User: I want to learn what makes a minibinder better against VapC, a bacterial ribonuclease. Here are the two chains.
Target: MFTIDASVWVNSFDQREPGHQQSRQLLERLAQGSFPVCLPYLVCVEVAGAVSRTRQNPAQAQAFIAAMRQLPNITFIPLDSALSEQASNLASQYGLRGADAVYAAVALEYGTTLISLDHEHLTRLVGIVPVQSPLTALQNLPAV
Starting binder: MSKKERANRTPEEQKAEVEWLESIISQIKHAIKNPKKYGLSQKTIRKLEELLRIFKEFKKEAEQ

Computed backbone of the complex, before any changes:
Amino acid sequence: MFTIDASVWVNSFDQREPGHQQSRQLLERLAQGSFPVCLPYLVCVEVAGAVSRTRQNPAQAQAFIAAMRQLPNITFIPLDSALSEQASNLASQYGLRGADAVYAAVALEYGTTLISLDHEHLTRLVGIVPVQSPLTALQNLPAV
Amino acid sequence: MSKKERANRTPEEQKAEVEWLESIISQIKHAIKNPKKYGLSQKTIRKLEELLRIFKEFKKEAEQ
């Protein structure tokens, strides 16, 4: 159903960022409603660094990543040779940054909607995969 | 987080950290309370219970 890039995870814990409550609400709603989420393992690396820097707490960063890996609605996708080939083809075809191409490749392979706050994703990827903001995704979620 | 770093937080930063930790705790609790719904193994349940304890401790520290 959804692929969620690091911008949303990072935004959810940084109150100084606009929309952080919406990002947090979305992530909580997706877990509680059992909405399927497919993520590249790359997100763990990106989020761990951001949590560690923002909270100045490496133990908290590692615990958060461990929790993400145990949540039942999340499936993690390894960057194997097949996904790497698909991502590299997208990157060359559309001039994408490496991380953007990996997220796009996961979204195409698994038929997901990409949730992002990254301006580059919202402008470059919108013609390649379905892309929504956290606010739009919250508005489109079925009533529980 | 050191006591010095906690003492330097603004009330807004403290509130944001606590709310974020509460959200993570809520997601973990939901999974633990619904193991049949998600087909959780005993191994996964034990990992989630350990993580719940860890995040509750982080929340307690953040509230100080």
């Amino acid at each position: 159903m959804f692929t969620i890039d690091a911008s949303v995870w990072v935004n959810s814990f940084d109150q100084r960022e606009p929309g952080h409550q919406q990002s947090r609400q979305l992530l909580e709603r997706l877990a509680q409603g059992s909405f399927p989420v497919c993520l590249p393992y790359l997100v763990c690396v990106e989020v761990a660094g951001a949590v560690s820097r923002t909270r100045q707490n490496p133990a908290q960063a590692q615990a958060f990543i461990a929790a993400m890996r145990q949540l039942p609605n999340i499936t993690f996708i390894p960057l194997d040779s097949a996904l790497s080939e698909q991502a590299s083809n997208l990157a060359s075809q559309y001039g994408l940054r490496g991380a953007d191409a990996v997220y796009a490749a996961v979204a195409l392979e698994y038929g997901t909607t990409l949730i992002s706050l990254d301006h580059e994703h919202l402008t470059r990827l919108v013609g390649i995969v379905p892309v929504q903001s956290p606010l739009t995704a919250l508005q489109n979620l079925p009533a529980v | 987080m050191s006591k010095k770093e906690r003492a330097n937080r603004t009330p807004e930063e403290q509130k944001a950290e606590v709310e974020w930790l509460e959200s993570i705790i809520s997601q973990i609790k939901h999974a633990i309370k619904n193991p049949k719904k998600y087909g959780l193994s005993q191994k996964t349940i034990r990992k989630l219970e350990e993580l719940l304890r860890i995040f509750k401790e982080f929340k307690k520290e953040a509230e100080q």
How does the starting design sit?

Advisor: Two binder helices and the loop between them face the target. On the second helix, W20 lies against target F13, V51, Q60 and F64, with I24 beside it on F64. Polar residues line the same helix: E19 forms a salt bridge with target R24, and S26 hydrogen-bonds to target E28 and Q32. In the loop, K37 and Y38 reach target S34. On the third helix, L51, F55 and F58 cover the stretch from target A59 to A67, while K47 and L48 rest on target Q70. Everything I say about structure or binding is a computed prediction, not a laboratory measurement.

User: Start with W to F at position 20. W20 touches target F13, V51, Q60 and F64. Is binding to the target enhanced by this variant?

Advisor: No, predicted binding is greatly diminished, so the starting design remains the baseline. F20 keeps F13 and F64 and adds target S12 and R24, but loses V51 and Q60. Elsewhere, E17 loses its hydrogen bond to Q60 and S26 loses the one to E28. The smaller ring probably fills less of this site.

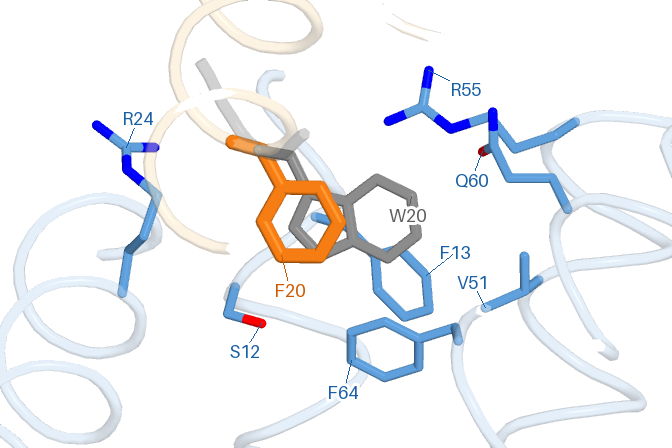
W to F at position 20, old side chain gray and new one orange, with target residues including F13, R24, V51, Q60 and F64 in blue. Each close-up shows one of several predicted models, with close polar atoms joined by dashes; the text follows the consensus of the predictions, so the two can differ.

User: Next, a variant with four substitutions: I to F at 24, L to A at 40, T to V at 44 and F to L at 55. I24 packs against target F64, and F55 against A63 and F64. L40 and T44 only graze P72 and Q70. Is it an upgrade?

Advisor: No, it's a large predicted downgrade, and the baseline stands. The model can't settle on a bound arrangement, so there are no new contacts to read. Two hydrophobic contact residues change at once, which may matter, but nothing here separates the four.

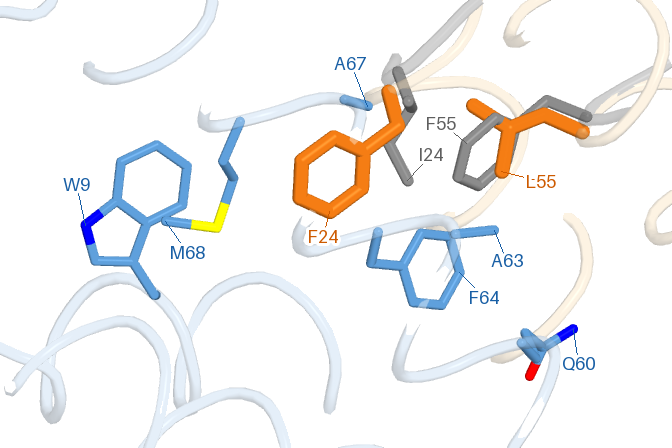
I to F at position 24 and F to L at position 55, near target Q60, A63, F64 and A67.

User: Now W to Q at 20, L to K at 21, Q to M at 27 and H to M at 30. W20 has the contacts you described, L21 lightly touches target Q60, Q27 packs on E28 and A31, and H30 packs on Q32 and hydrogen-bonds to its backbone. How does binding shift, if at all?

Advisor: It shifts sharply downward in the predictions, and the baseline is unchanged. Again the binder has no reliable placement. Swapping an aromatic residue for polar glutamine on a largely hydrophobic patch is a plausible contributor, though the other three substitutions could share the blame.

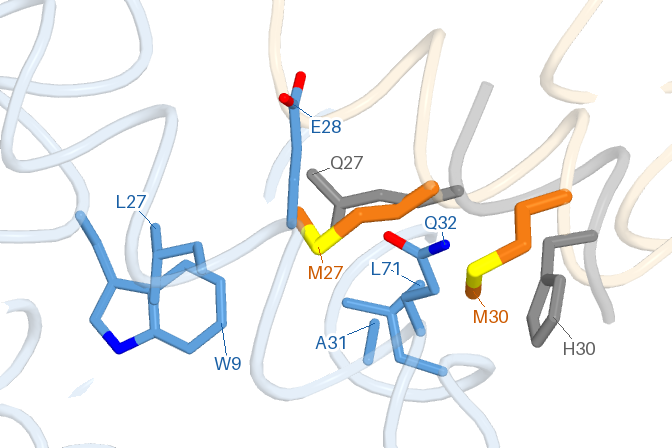
Q to M at position 27 and H to M at position 30, near target L27, E28, A31, Q32 and L71.

User: Take A to G at position 16, where the alanine packs on target Q15. Is this variant a poorer binder of the target than the baseline?

Advisor: No, it's predicted to be an equivalent binder, and the baseline stays as it was. G16 retains only a light touch on Q15. The lost methyl group is small, so this contact probably contributes little.

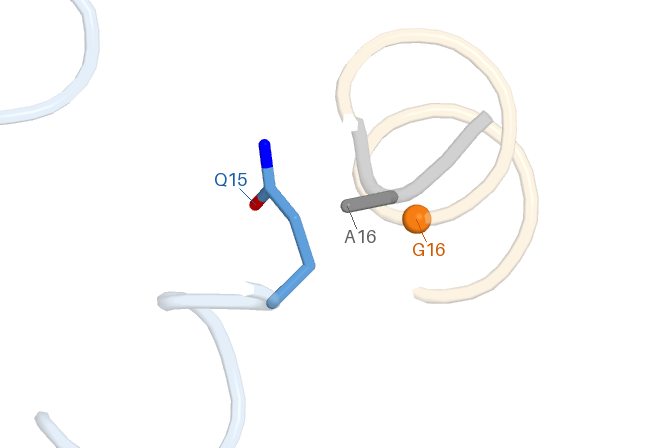
A to G at position 16, beside target Q15.

User: What about T to R at position 44? T44 makes only slight contact with target Q70. What is the net effect on binding?

Advisor: A net gain in predicted binding, so this variant becomes the new baseline. The side chain of R44 hydrogen-bonds to the backbone of Q70 and also packs on that residue. Arginine's longer, polar side chain likely makes use of an edge that threonine hardly reaches.

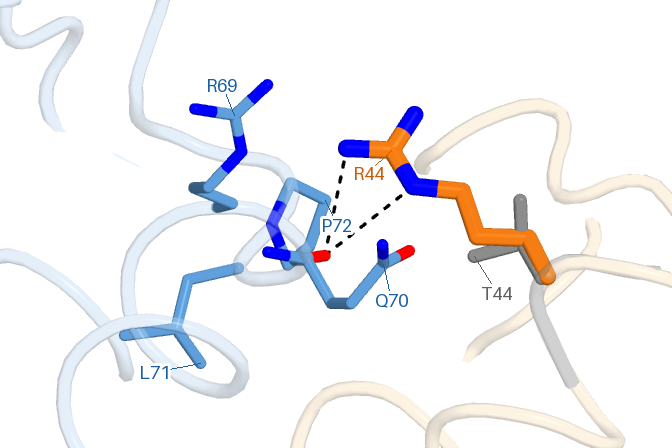
T to R at position 44, near target R69, Q70, L71 and P72.

User: With R44 in place, consider S to V at 23, S to I at 26, L to M at 40 and L to N at 48. S23 packs on target R24, S26 hydrogen-bonds to E28 and Q32, L40 brushes P72, and L48 packs on Q70. Is binding enhanced?

Advisor: No, it's predicted to be much diminished, and the R44 baseline is kept. No dependable bound structure emerges. Valine and isoleucine side chains can't replace the hydrogen bonds of S26, which may be part of the cause, but the effects remain entangled.

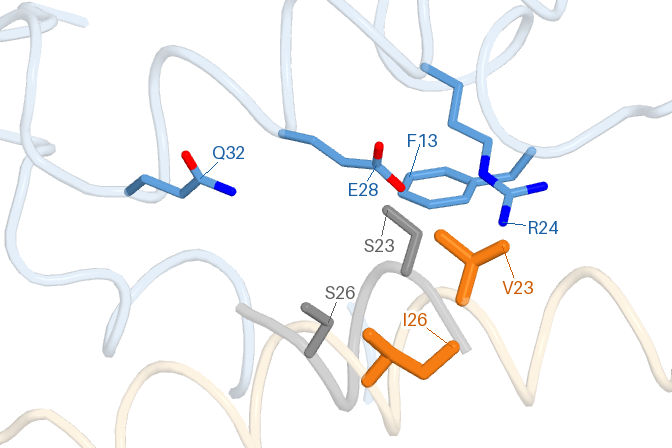
S to V at position 23 and S to I at position 26, near target F13, R24, E28 and Q32.

User: Now F to I at position 58, where the phenylalanine packs on target A59, Q60 and A63. Is that an upgrade?

Advisor: No, it's a clear predicted downgrade, so F58 stays. I58 packs only on Q60. E17 loses its contacts with R55 and Q60, and W20 loses Q60, while M1 gains a backbone-to-backbone hydrogen bond with R55. Isoleucine is hydrophobic too, so the likely shortfall is the size and flat shape of the aromatic ring.

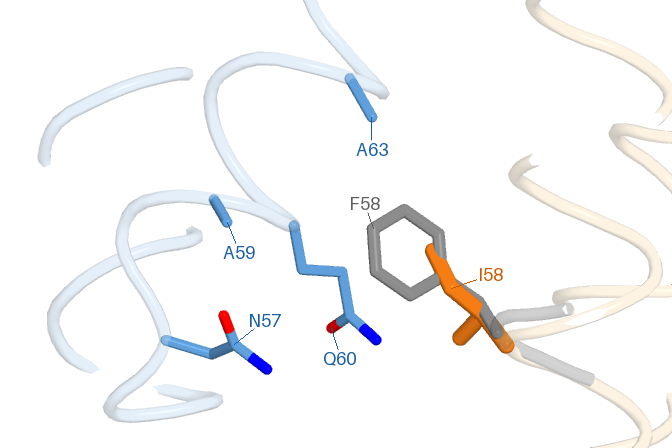
F to I at position 58, near target N57, A59, Q60 and A63.

User: Try I to L at 24, S to T at 26, L to P at 40 and F to L at 58. The old residues touch F64; E28 and Q32; P72 lightly; and A59, Q60 and A63, in that order. How does binding shift?

Advisor: It shifts far downward by prediction, leaving the baseline alone. The bound position is unresolved. Proline can disturb a backbone and leucine lacks the ring of F58, so either could contribute, but this variant can't tell them apart.

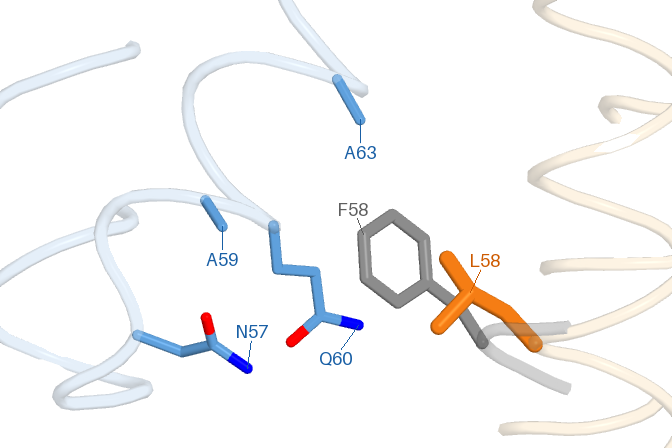
F to L at position 58, near target N57, A59, Q60 and A63.

User: Then M to I at 1, E to L at 5, L to I at 21 and F to L at 58. M1 skims target R55 and N57, E5 skims Q56, L21 skims Q60, and F58 has its usual three contacts. Is this a poorer binder than the baseline?

Advisor: Yes, it's plainly a poorer binder in the predictions, and the baseline holds. L58 retains only Q60. L5 now packs on Q56, I1 lightly meets N57 and A59, and I21 still grazes Q60. Q27 gains L71, but R44 no longer packs on Q70 and L51 loses A67. The narrower contact at position 58 is a likely factor, not an isolated one.

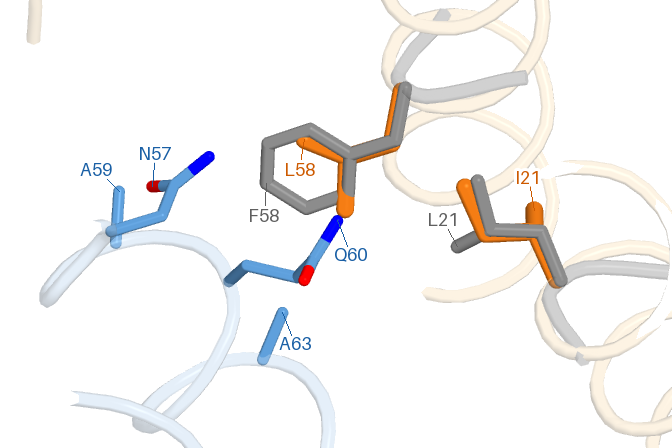
F to L at position 58 and L to I at position 21, near target N57, A59, Q60 and A63.

User: Another set: A to V at 31, L to Q at 40, L to E at 48 and F to L at 58. A31 packs on target P72, L40 barely meets P72, L48 packs on Q70, and F58 covers A59, Q60 and A63. What is the net effect?

Advisor: A large net loss in predicted binding, with no change of baseline. The model offers no trustworthy pose. Placing a charge where L48 makes a nonpolar contact may hurt, as may losing the ring at 58, but neither is tested alone.

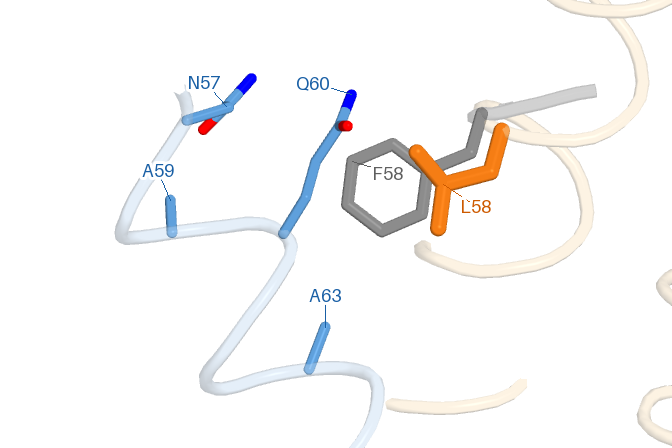
F to L at position 58, near target N57, A59, Q60 and A63.

User: Back to position 44, with R to N. R44 packs on target Q70 and hydrogen-bonds to its backbone. Does that enhance binding?

Advisor: No, predicted binding is diminished, and R44 remains in the baseline. N44 only skims Q70, and the hydrogen bond is gone. Asparagine is polar but shorter, so reach probably matters here along with polarity.

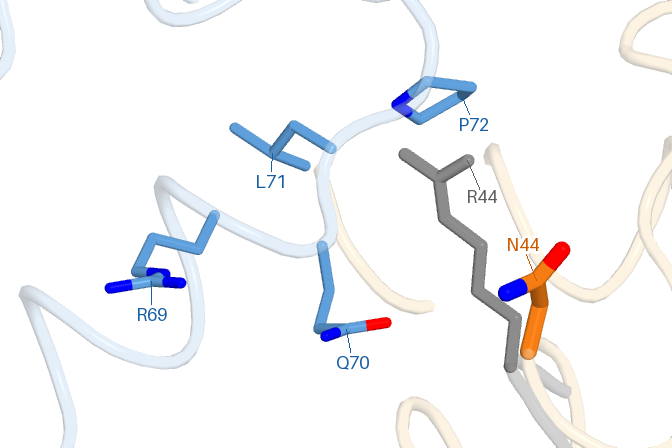
R to N at position 44, near target R69, Q70, L71 and P72.

User: And E to T at position 12? E12 just touches target Q15. Is it an upgrade?

Advisor: No, more of a sidegrade: predicted binding is about the same, and the baseline keeps E12. T12 has no lasting contact with the target. The original touch was slight, so there was probably little to lose.

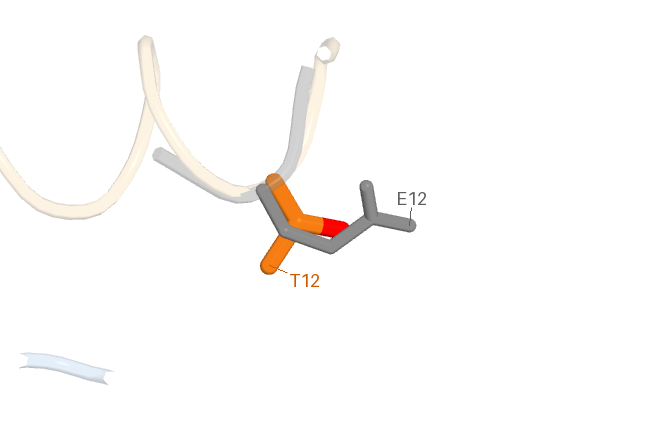
E to T at position 12, with no target residue close enough to be drawn.

User: E to K at position 19 reverses a charge that forms a salt bridge with target R24. How does binding shift, if at all?

Advisor: It doesn't shift appreciably in the predictions, so E19 stays in the baseline. K19 merely brushes R24, and the salt bridge is lost. Two positive charges side by side would normally look unfavorable; the contacts don't explain why the prediction tolerates them.

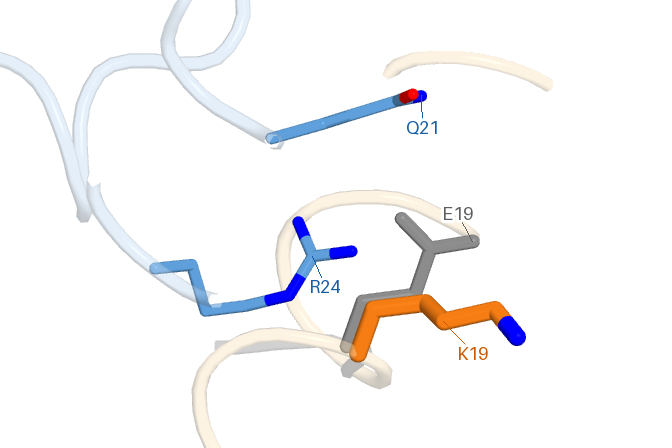
E to K at position 19, near target Q21 and R24.

User: Next come R to Q at 9, A to G at 16, W to F at 20 and I to L at 28, all on the R44 baseline. R9 has no steady contact, A16 packs on target Q15, W20 packs on F13, V51, Q60 and F64, and I28 lightly touches A67 and L71. Is this a poorer binder?

Advisor: No, it's predicted to be a better binder, and all four substitutions join R44 in the new baseline. F20 packs on S12, F13, R24 and F64. Q9 grazes Q15, G16 grazes Q15 and R24, and L28 keeps its light contacts. E19 gains a hydrogen bond to Q21 and S23 one to E28, while E17 loses R55 and R44 loses its packing on Q70, though not its hydrogen bond. The contacts don't settle why F20 fares well here after failing alone on the starting design, and no single substitution earns the credit.

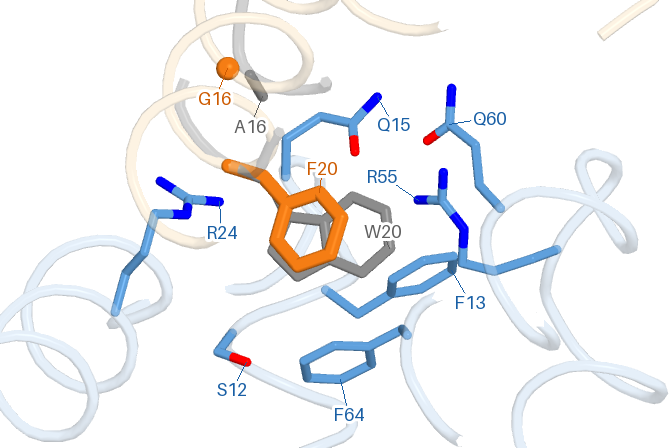
W to F at position 20 and A to G at position 16, near target S12, F13, Q15, R24, Q60 and F64.

User: On that new baseline, consider E to Q at position 5, where the glutamate has no steady target contact. What is the net effect?

Advisor: No net effect is predicted, and E5 is retained. Q5 lightly touches R55. Losing the negative charge appears to matter little at this outlying spot.

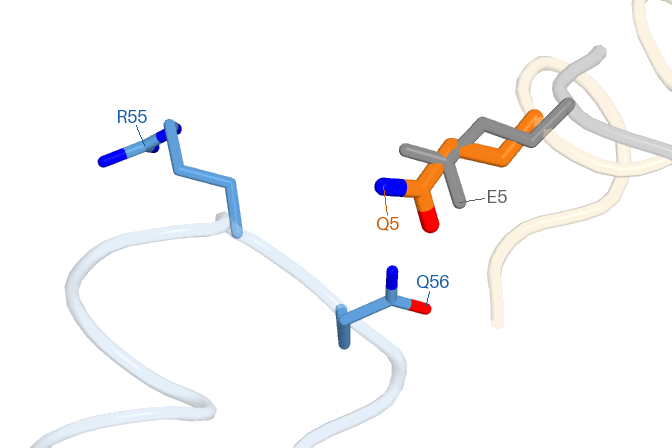
E to Q at position 5, near target R55 and Q56.

User: Now Q to R at 27, L to F at 28, K to R at 37 and F to L at 55. Q27 packs on target E28 and A31, L28 skims A67 and L71, K37 hydrogen-bonds to S34, and F55 packs on A63 and F64. Is binding enhanced?

Advisor: No, it's heavily diminished by prediction, and the baseline persists. The complex has no well-defined pose. Removing the aromatic ring at 55 may contribute, but the bulkier residue at 28 and the two arginines are equally untested.

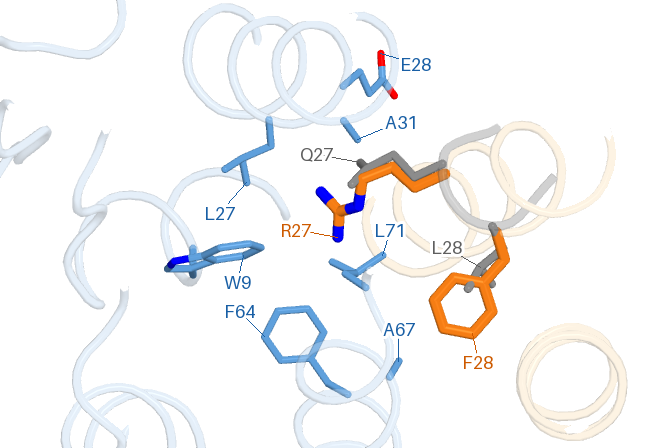
Q to R at position 27 and L to F at position 28, near target L27, E28, A31, F64, A67 and L71.

User: I to A at position 24 trims the side chain that packs on target F64. Is it an upgrade?

Advisor: No, it's a definite predicted downgrade, so I24 stays. A24 has no steady target contact, and neighboring F20 loses S12. Alanine is probably too small to fill the space against F64.

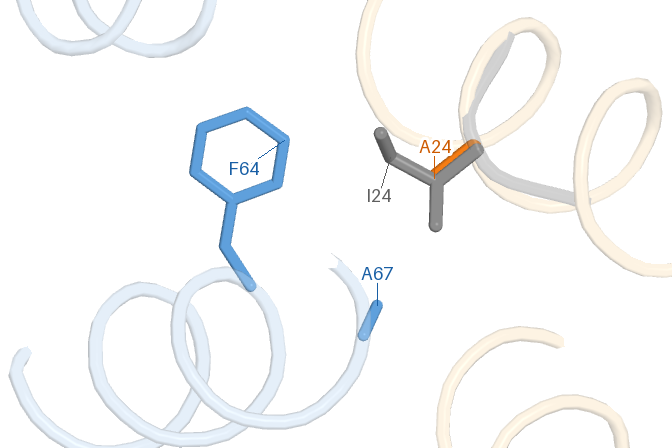
I to A at position 24, near target F64 and A67.

User: What about M to Q at 1, E to I at 5, S to E at 26 and F to M at 58? M1 makes a backbone hydrogen bond to target N57, E5 has no steady contact, S26 hydrogen-bonds to E28 and Q32, and F58 packs on A59, Q60 and A63. How does binding shift?

Advisor: It shifts strongly downward in the predictions, and the baseline is untouched. M58 keeps Q60 and A63 but loses A59. I5 packs on Q56 and N57, while Q1 and E26 have no steady contact. E19 loses Q21, F20 loses S12 and R24, and F55 gains A67. A negative residue at 26, close to target E28, may be repelled, though the four changes can't be separated.

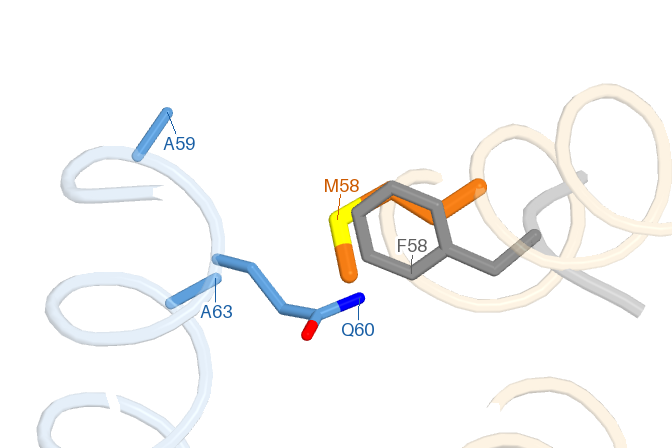
F to M at position 58, near target A59, Q60 and A63.

User: And Y to L at 38, L to M at 48, F to T at 55 and F to Y at 58? Y38 packs on target S34 and P72 and hydrogen-bonds to S34 and the backbone of A31. L48 packs on Q70, F55 on A63 and F64, and F58 on A59, Q60 and A63. Is this a poorer binder than the baseline?

Advisor: Yes, by a wide predicted margin, and the baseline stays put. No firm placement emerges to show new contacts. Leucine can't make the side-chain hydrogen bonds of Y38, and threonine offers far less hydrophobic surface than F55; both are possible reasons, neither isolated.

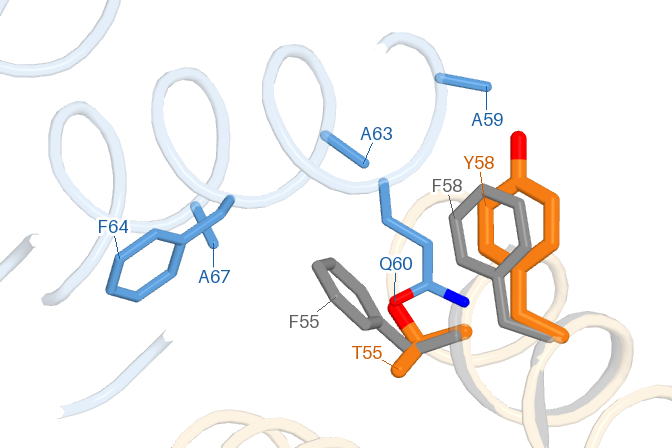
F to Y at position 58 and F to T at position 55, laid onto the earlier design's pose near target A59, Q60, A63, F64 and A67.

User: Which design is best overall?

Advisor: The baseline carrying Q9, G16, F20, L28 and R44. It is predicted to bind far better than the starting design, with a confidently modelled interface.
Final binder: MSKKERANQTPEEQKGEVEFLESIISQLKHAIKNPKKYGLSQKRIRKLEELLRIFKEFKKEAEQ

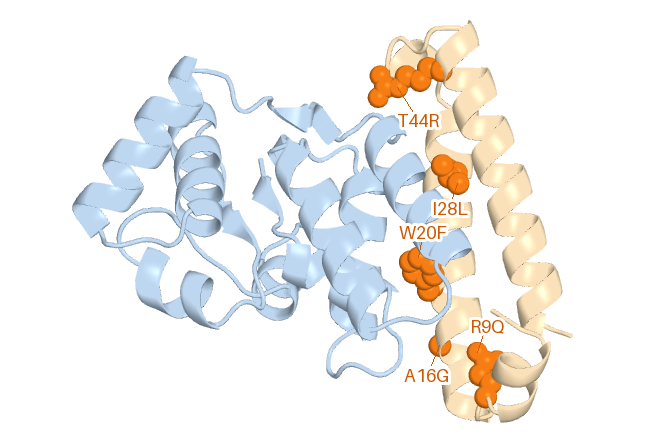
The whole final complex, target pale blue and binder pale orange, with side chains that differ from the start as orange spheres.

User: So what does this target want from a binder?

Advisor: The predictions favor a hydrophobic core with a polar rim. At 58, keep phenylalanine: isoleucine alone weakens predicted binding, and every group that replaces this residue also falls. Phenylalanine at 55 looks similarly valuable, but it is never tested alone. At 24, isoleucine suits target F64; alanine is too small, while phenylalanine and leucine appear only in losing groups. Position 20 favors an aromatic residue, but whether tryptophan or phenylalanine is better seems to depend on the rest of the design.

At the edge, position 44 wants a long side chain that can hydrogen-bond to the backbone of target Q70. Arginine is predicted to outperform both threonine and asparagine there. Serine at 26 and tyrosine at 38 make hydrogen bonds worth keeping, though the evidence comes only from grouped substitutions.

Positions 5, 12, 16 and 19 tolerate the single substitutions tried, so they offer freedom but little predicted gain by themselves. Avoid shrinking the core residues or changing several contact residues at once: nearly every such group loses, and the one that gains doesn't reveal which change helps.